# Reading an antibody interface around a target lysine

A lysine on one of the target's strands meets both chains of an antibody Fv: the heavy chain lays an aromatic ring against it, while the light chain offers backbone hydrogen bonds and a negative charge. The target is a secretion system C-terminal sorting domain-containing protein from an unclassified Runella, possibly just one domain of it. Every structure and outcome here is computed, and none comes from an assay.

Target sequence: MTDNGLFATVLPNPVTNMLRLKIQDSKGQVVQTVLTDASGRQVMGRKFVPETNTHQEEFGVSELPTGMYFLKVTTADQQATLKVVKVQ

Starting antibody: VH: EVQLQQSGAELVRPGALVKLSCKASGFTSTNYPLHWVKQRPEQGLEWIGWIILNRRQTIYDPRFRGKASITADTSSNTAYLQLSSLTSEDAAVYYCATFGEFDLHESDYWGQGTTLTVSA VL: DIQMTQSPSSLFASLGGKVTITCKASQDTFNDLAWFQHKPGKGPRLLIHYASNLLPGIPSRFSGSGSGRDYSFSISNLEPEDIATYYCLQFFLEDTFGGGTKLEIK

A model of the two together, with the target as the first chain:
């Protein structure tokens, strides 16, 4: 999988307060998301079931330290890891 | 403080229907899965399914589809487990729980369990 | 859809000894695996999450390891309070408990 595919994208990147995840082709599937910091520690996560094939989730990240993070987005059929840069 | 408060013990007849409740309080978000778990003596733990309270989205173990129905009342942060067409195989302790799967600072939280007895 | 095979189903061990319990998943769980202790008359308790991360307050004689499909849980320096049934739980996408391992200490 590529992190620039149609399955999953994030905006804005870099991010300050609110990270928007767009997910494609996942209607009715469990989507699992995990955000890890640069050391591999999990800092937040979410499970949900999109009701449409184009779905958006919002993650509040204002309290996270500045740095590099990785958002892993997984369904039964697909996965992506997205690099996220948190700035002031 | 985080608490999961379950409804009291139930004694029901075969073929009946029962609805168990689990009130969540003290959680900072309702975006976490709230799980239902069945425990029978000498049988172990079985995962029934989860619900995300603020979305009322549910997922079930295939073995419980048609048997279990998980619903929620978001105004009271209460989840429900409905069991239909009860048989002796449904007699168990039922737990609601969170498993701490969102970050390392969260522990698991378990309700006290609800004992369901099915007798003629 | 992930099946979990937990082995053995029961164990007998001596005080001060060491035991190892395994769980094998039907597919990769990406370290979304937890270990629970369940004592008679009490609710379950999480010991280890994400395969190897010991929860605060859990003694260091408990440990977990593994990745992919194969996971292990060990208790060293066994104490009488360790008499319990132990379960793995995979929580990748859906959730599945292993069949459990009843530990008895002689």
């Amino acid at each position: 999988m590529t992190d620039n595919g149609l399955f999953a994208t994030v905006l804005p990147n870099p991010v300050t307060n609110m990270l928007r995840l767009k997910i494609q082709d996942s209607k009715g599937q469990v989507v699992q998301t995990v955000l890890t910091d640069a050391s591999g520690r999990q800092v937040m996560g979410r499970k949900f079931v999109p009701e449409t094939n184009t779905h958006q989730e919002e993650f509040g990240v204002s309290e996270l330290p500045t740095g590099m993070y990785f958002l892993k987005v997984t369904t039964a059929d697909q996965q992506a890891t997205l690099k996220v840069v948190k700035v002031q | 403080e985080v608490q999961l408060q379950q409804s009291g013990a139930e004694l029901v007849r075969p073929g009946a229907l029962v609805k168990l409740s689990c009130k969540a309080s003290g959680f900072t978000s309702t975006n976490y899965p709230l799980h239902w778990v069945k425990q029978r003596p000498e049988q172990g733990l079985e995962w029934i399914g989860w619900i995300i309270l603020n979305r009322r989205q549910t997922i079930y173990d295939p073995r419980f589809r048609g048997k279990a129905s998980i619903t929620a009342d978001t105004s009271s942060n209460t989840a429900y487990l409905q069991l239909s067409s009860l048989t002796s195989e449904d007699a168990a302790v039922y737990y609601c729980a969170t498993f701490g799967e969102f970050d390392l600072h969260e522990s698991d939280y378990w309700g006290q369990g609800t004992t369901l007895t099915v007798s003629a | 859809d992930i099946q979990m095979t937990q082995s053995p189903s029961s164990l007998f061990a001596s005080l001060g000894g060491k035991v190892t319990i395994t769980c094998k998943a039907s597919q990769d769980t990406f370290n979304d695996l937890a270990w629970f202790q369940h004592k008679p008359g009490k609710g379950p308790r999480l010991l280890i999450h994400y395969a190897s991360n010991l929860l605060p307050g859990i003694p260091s004689r408990f440990s977990g390891s593994g990745s992919g499909r194969d996971y292990s849980f060990s208790i060293s320096n066994l104490e009488p309070e360790d008499i319990a049934t132990y379960y793995c739980l995979q929580f990748f996408l859906e959730d599945t408990f292993g069949g459990g391992t009843k530990l008895e200490i002689k």

Numbering runs sequentially along each chain and follows no antibody scheme. Binder residues are labelled heavy or light, and unlabelled residues belong to the target.

The lysine is K47. Initially it packs against heavy W50, hydrogen-bonds to the backbone of light F91 and light L93, and forms a salt bridge with light D95. Each variant is built on the best design so far, the incumbent, and compared with it.

## 1. Light L93S

Adding light L93S to the binder should make binding weaker. In the incumbent, this CDR-L3 leucine rests on V30 and T75, and its backbone hydrogen-bonds to Q32 and K47. The variant has no reliable docked pose, so its contacts cannot be read. Serine is small and polar, and probably cannot replace the nonpolar cover that leucine provides. The starting design stays.

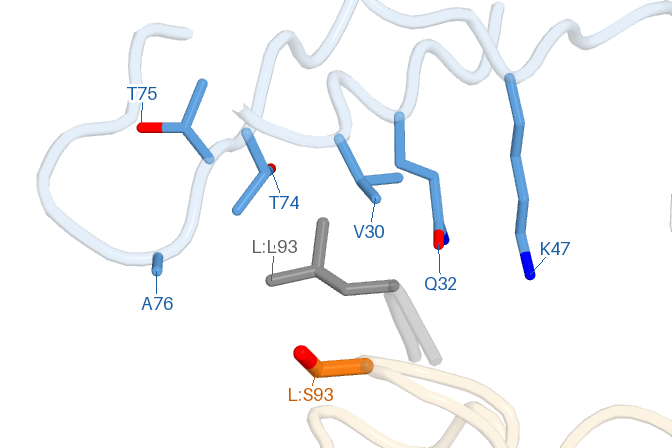
Light L93S, laid onto the earlier pose near V30, K47 and T75, with the old side chain gray, the new one orange and target residues blue. Dashes in these pictures mark polar contacts in a single prediction; the discussion ignores those that don't recur across predictions.

## 2. Light Y50Q/L93Y

In terms of predicted binding, light Y50Q/L93Y is a step backward from the incumbent. Light Y50, in CDR-L2, both packs against Q42 and hydrogen-bonds to it. Glutamine could still form such a bond but lacks the broad ring, while tyrosine may fit poorly where light L93 meets V30 and T75. No convincing pose emerges, either change could be responsible, and both are dropped.

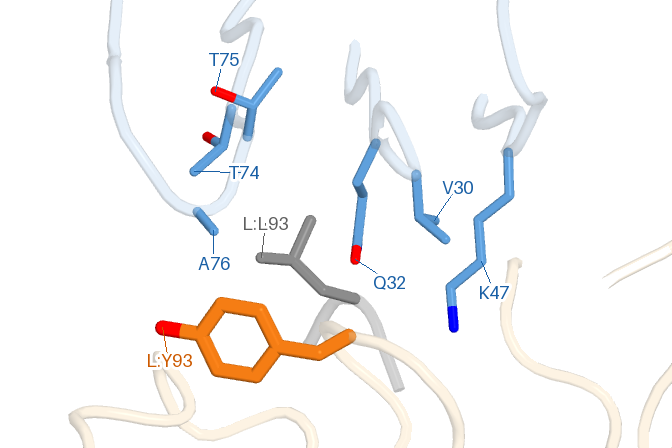
Light L93Y among target V30, Q32, K47 and T75.

## 3. Heavy I52V/I59L

Think of heavy I52V/I59L as an expected downgrade to binding. In CDR-H2, heavy I52 only grazes K47 and F48, while heavy I59 sits against V30 and V49. The changes look conservative, one shortening a side chain and the other moving its branch, yet the variant's placement is uncertain. Shape may matter here as well as hydrophobicity. Both isoleucines stay.

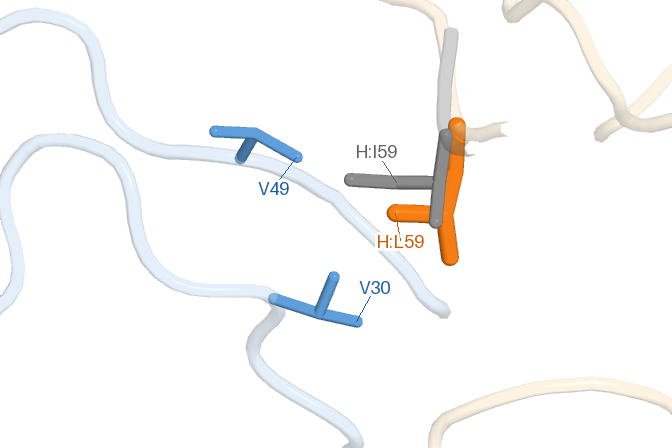
Heavy I59L beside target V30 and V49.

## 4. Heavy F102V/light Y50I

Against the incumbent, heavy F102V/light Y50I is predicted to leave binding about the same. Heavy F102, in CDR-H3, lies on G45 and R46; valine instead uses its backbone to hydrogen-bond with Q42 and the backbone of G45. Isoleucine at light 50 still packs on Q42 but gives up the hydrogen bond. Elsewhere, the backbone of light F30 gains a bond to K72. Gains and losses plausibly cancel, and the incumbent holds.

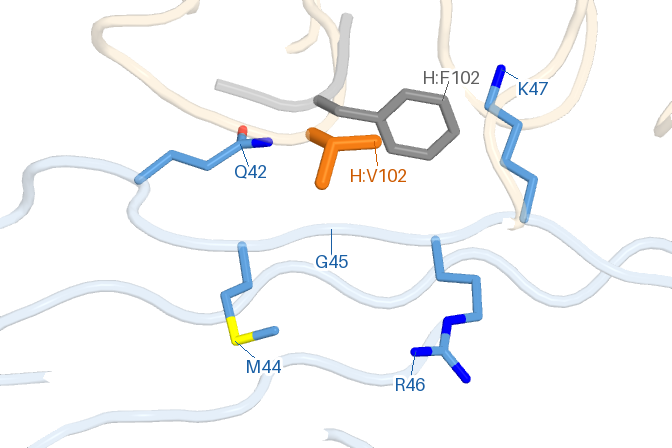
Heavy F102V near target Q42, G45 and R46.

## 5. Heavy N31L/light F92G

The modelled complex bearing heavy N31L/light F92G is likely looser than the incumbent's. Heavy N31, in CDR-H1, just brushes R46, while light F92 packs against T74. Glycine removes that side chain and may loosen CDR-L3, whose backbone holds K47. This remains an inference, since the variant has no dependable pose and the heavy change may contribute. Neither is kept.

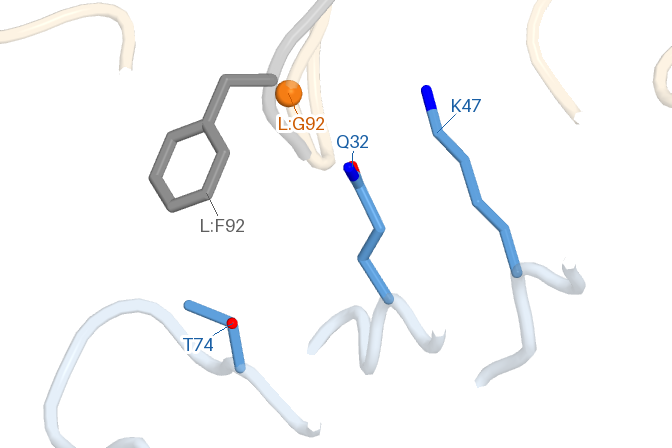
Light F92G, laid onto the earlier pose near target Q32, K47 and T74.

## 6. Light D32E/L93Y

Predicted binding affinity following light D32E/L93Y turns out lower. Light D32, in CDR-L1, hydrogen-bonds to target Q32, and glutamate carries the same charge one carbon farther out. Tyrosine again replaces the leucine on V30 and T75, and again no trustworthy pose results. That repetition casts suspicion on light L93Y without clearing the glutamate. The starting design remains the incumbent.

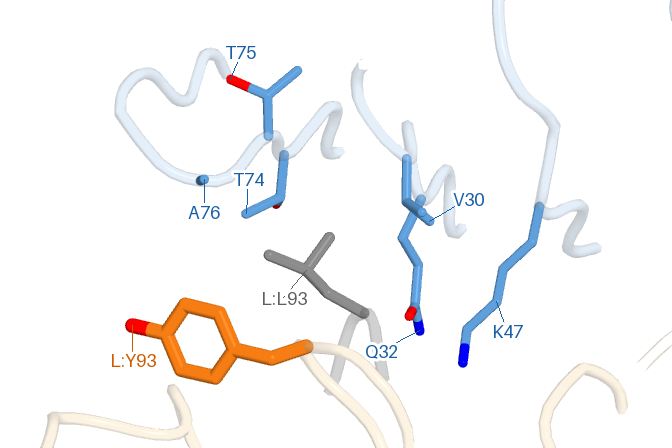
Light L93Y with target V30, Q32, K47 and T75 around it.

## 7. Heavy L53M/N54S

Adding heavy L53M/N54S should make binding little different. Neither CDR-H2 position keeps steady contact with the target, before or after. Neighbouring heavy R55 picks up packing against F48, apparently too little to matter. The pair is not carried forward.

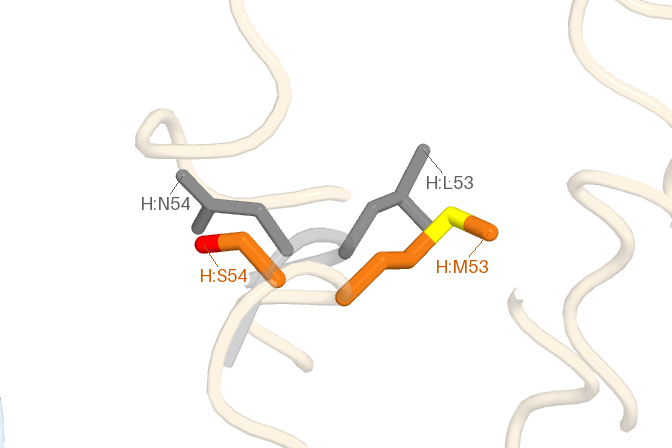
Heavy L53M/N54S, with no target residue close enough to draw.

## 8. Light D32Q/F92L

In terms of predicted binding, light D32Q/F92L is a large improvement over the incumbent. Light 32 trades its hydrogen bond to target Q32 for packing against it. Leucine at light 92 keeps the contact with T74, and its backbone now bonds to target Q32. Light F30 also settles against Q79.

There are losses too: the hydrogen bonds from light Y50 to Q42 and from the light L93 backbone to target Q32. A neutral amide and a smaller hydrophobe may let the light loops seat better against the strands, though neither change can be credited alone. This variant becomes the incumbent.

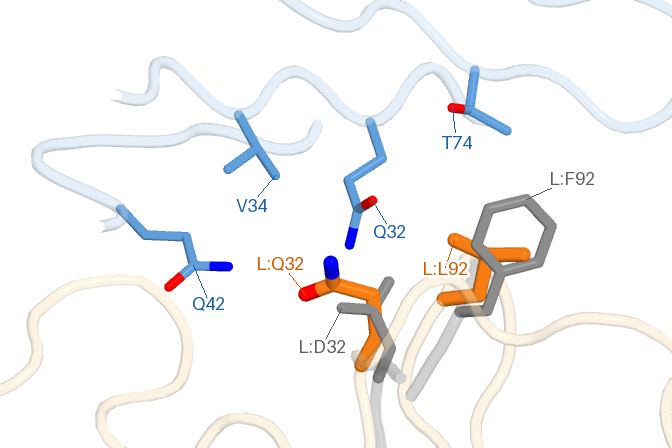
Light D32Q/F92L near target Q32, V34, Q42 and T74.

## 9. Heavy H105D

Think of heavy H105D as a neutral change for predicted binding. Neither histidine nor aspartate makes lasting target contact from this CDR-H3 position. Heavy E101 gains a salt bridge with K47, but an extra ion pair need not bring a net benefit, since charged groups pay to shed water. The histidine stays.

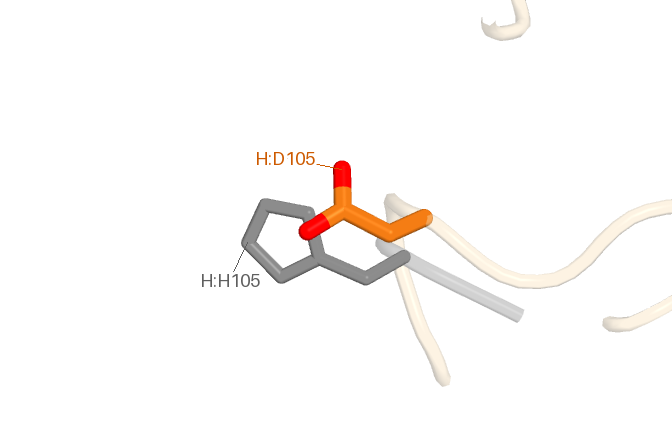
Heavy H105D, with no target residue within drawing range.

## 10. Heavy P33L

Against the incumbent, heavy P33L is predicted to make a better binder. Proline at this CDR-H1 position hardly reaches K47, whereas leucine packs against it, and heavy N31 now rests on R46. Lysine has a long hydrocarbon stem beneath its charge, and leucine plausibly helps by covering it. Here the gain traces to a single change, which joins light D32Q/F92L in the incumbent.

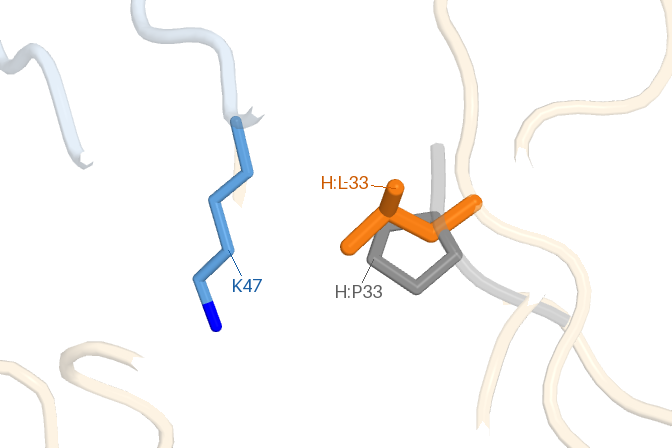
Heavy P33L beside target K47.

## 11. Heavy N31I/R55W

The modelled complex bearing heavy N31I/R55W is likely far looser than the incumbent's. Heavy R55 sits near the like charge of R46 but also forms a salt bridge with E57. Tryptophan removes the repulsion and the bridge together, while isoleucine replaces the asparagine resting on R46. The variant finds no well-defined pose. Losing the bridge may be costly, although both variants with a hydrophobe at heavy 31 have fared badly. Both changes are discarded.

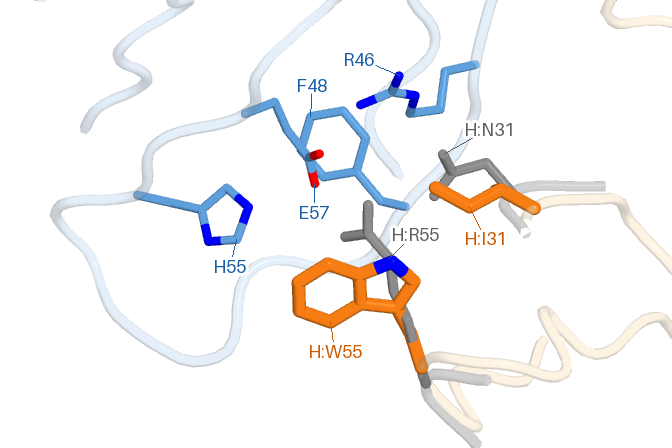
Heavy N31I/R55W, laid onto the earlier pose near target R46, F48, H55 and E57.

## 12. Heavy F102L/L104Y

Predicted binding affinity following heavy F102L/L104Y turns out higher. In the incumbent, heavy F102 lies along G45, R46 and K47, with a backbone-to-backbone bond to G45. Leucine packs instead on Q42, V43 and M44. Heavy 104 gives up its contact with R41, and the tyrosine only skims R46.

Between them, heavy D103 gains a salt bridge with R46. Light Y50 also reaches V34, while heavy N31 leaves R46. The benefit may come from CDR-H3 resettling as a whole, pairing an acid with the arginine and a hydrophobe with the adjoining stretch. Both changes enter the incumbent.

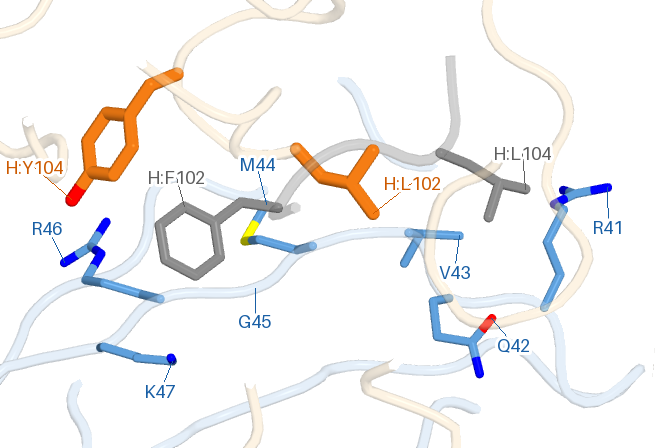
Heavy F102L/L104Y along the target segment from R41 to K47.

## 13. Light N53R/L93V

Adding light N53R/L93V should make binding much weaker. In CDR-L2, arginine turns a glancing contact with Q42 into packing and a hydrogen bond, and light Q32 gains a bond to target Q32. But valine at light 93 retains only A76, losing V30, T75 and the backbone bond to K47. Heavy I59 also leaves V49, and heavy L102 leaves Q42 and M44.

The shortened side chain is the likelier culprit, given the other replacements at light 93, though the arginine is not tested alone. The incumbent stands.

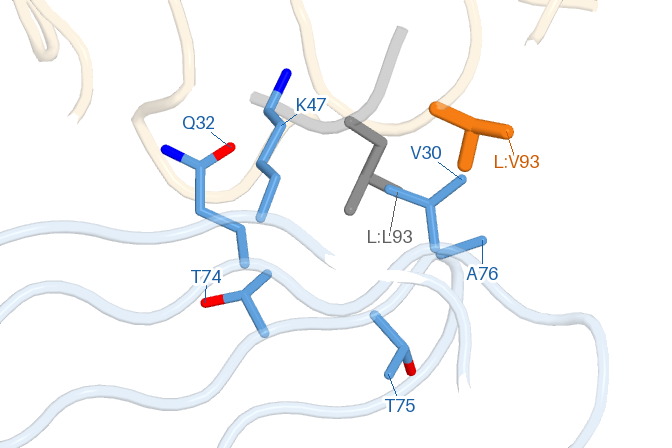
Light L93V near target V30, K47, T75 and A76.

## 14. Heavy S107N

In terms of predicted binding, heavy S107N is neither a gain nor a loss. One small polar residue replaces another in CDR-H3, and neither engages the target steadily. The serine is retained.

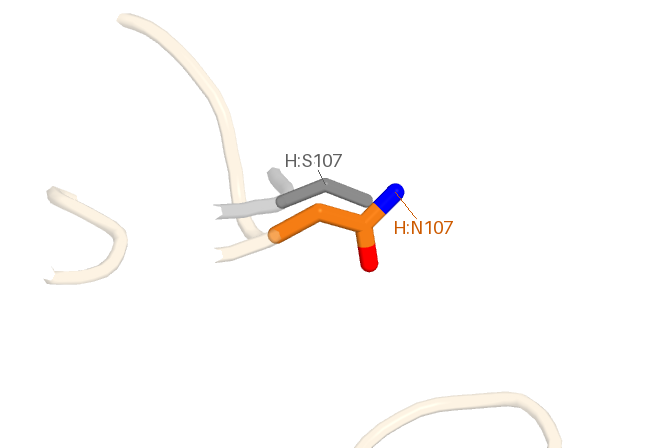
Heavy S107N, with no target residue near enough to show.

## 15. Heavy D103Y/light F30D

Think of heavy D103Y/light F30D as a predicted downgrade to binding. Tyrosine at heavy 103 keeps the packing on M44 but forfeits the salt bridge with R46. Aspartate at light 30 still touches K72 and adds a salt bridge to it, but loses Q79. Heavy L102 slips off Q42 and M44, while heavy N31 regains R46 and light L93 reaches T74. The new contacts apparently fail to repay the old ones, and neither change is adopted.

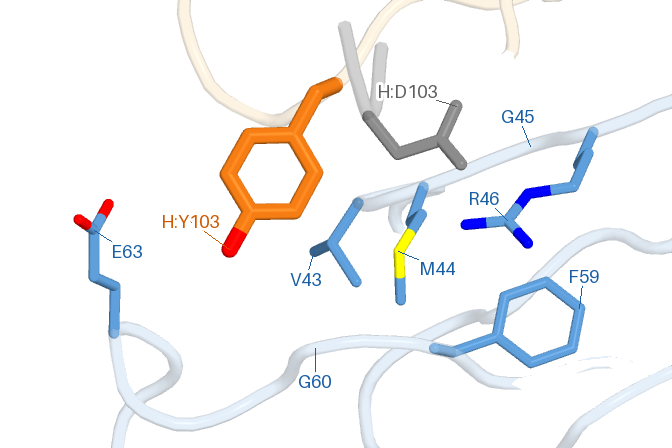
Heavy D103Y near target V43, M44 and R46.

## What the target wants from a binder

The best design is variant 12, carrying heavy P33L/F102L/L104Y and light D32Q/F92L. It is predicted to bind far better than the start, with a confidently modelled interface.

Final antibody: VH: EVQLQQSGAELVRPGALVKLSCKASGFTSTNYLLHWVKQRPEQGLEWIGWIILNRRQTIYDPRFRGKASITADTSSNTAYLQLSSLTSEDAAVYYCATFGELDYHESDYWGQGTTLTVSA VL: DIQMTQSPSSLFASLGGKVTITCKASQDTFNQLAWFQHKPGKGPRLLIHYASNLLPGIPSRFSGSGSGRDYSFSISNLEPEDIATYYCLQFLLEDTFGGGTKLEIK

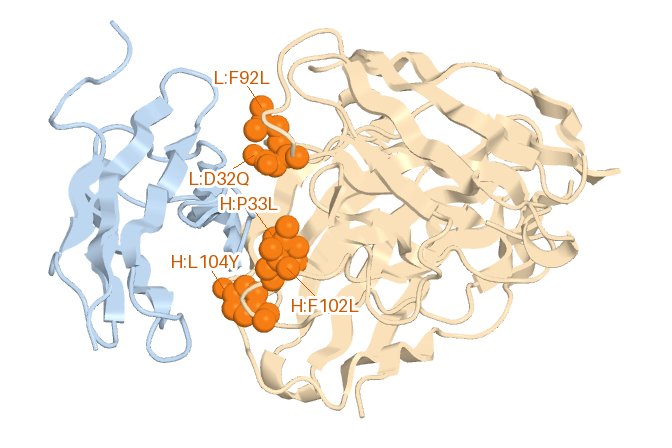
The whole final complex, with the target pale blue, the binder pale orange and side chains that differ from the start as orange spheres.

The predictions favor surrounding K47 with several kinds of chemistry: hydrophobic packing from heavy L33 and W50, backbone hydrogen bonds from light F91 and L93, and an acid at light 95. Beside it, they favor leucine at light 93 over V30, T75 and A76, and isoleucines at heavy 52 and 59 against F48, V30 and V49.

Around target Q32 and T74, the favored pair is a neutral glutamine at light 32 with leucine at light 92. Aromatics at light 30 and 50 cover K72 and Q79, and V34 and Q42, respectively. In CDR-H3, heavy L102, introduced with heavy Y104, lies along Q42 to M44. Opposite charges complete the site, with heavy D103 facing R46 and heavy R55 facing E57.

The predictions argue against serine at light 93. With less certainty, because the changes came in pairs, they also discourage tyrosine or valine there, glycine at light 92, hydrophobes at heavy 31, and giving up the salt bridges to R46 or E57. The changes tried at heavy 53, 54, 105 and 107, which make no steady target contact, offer no expected gain.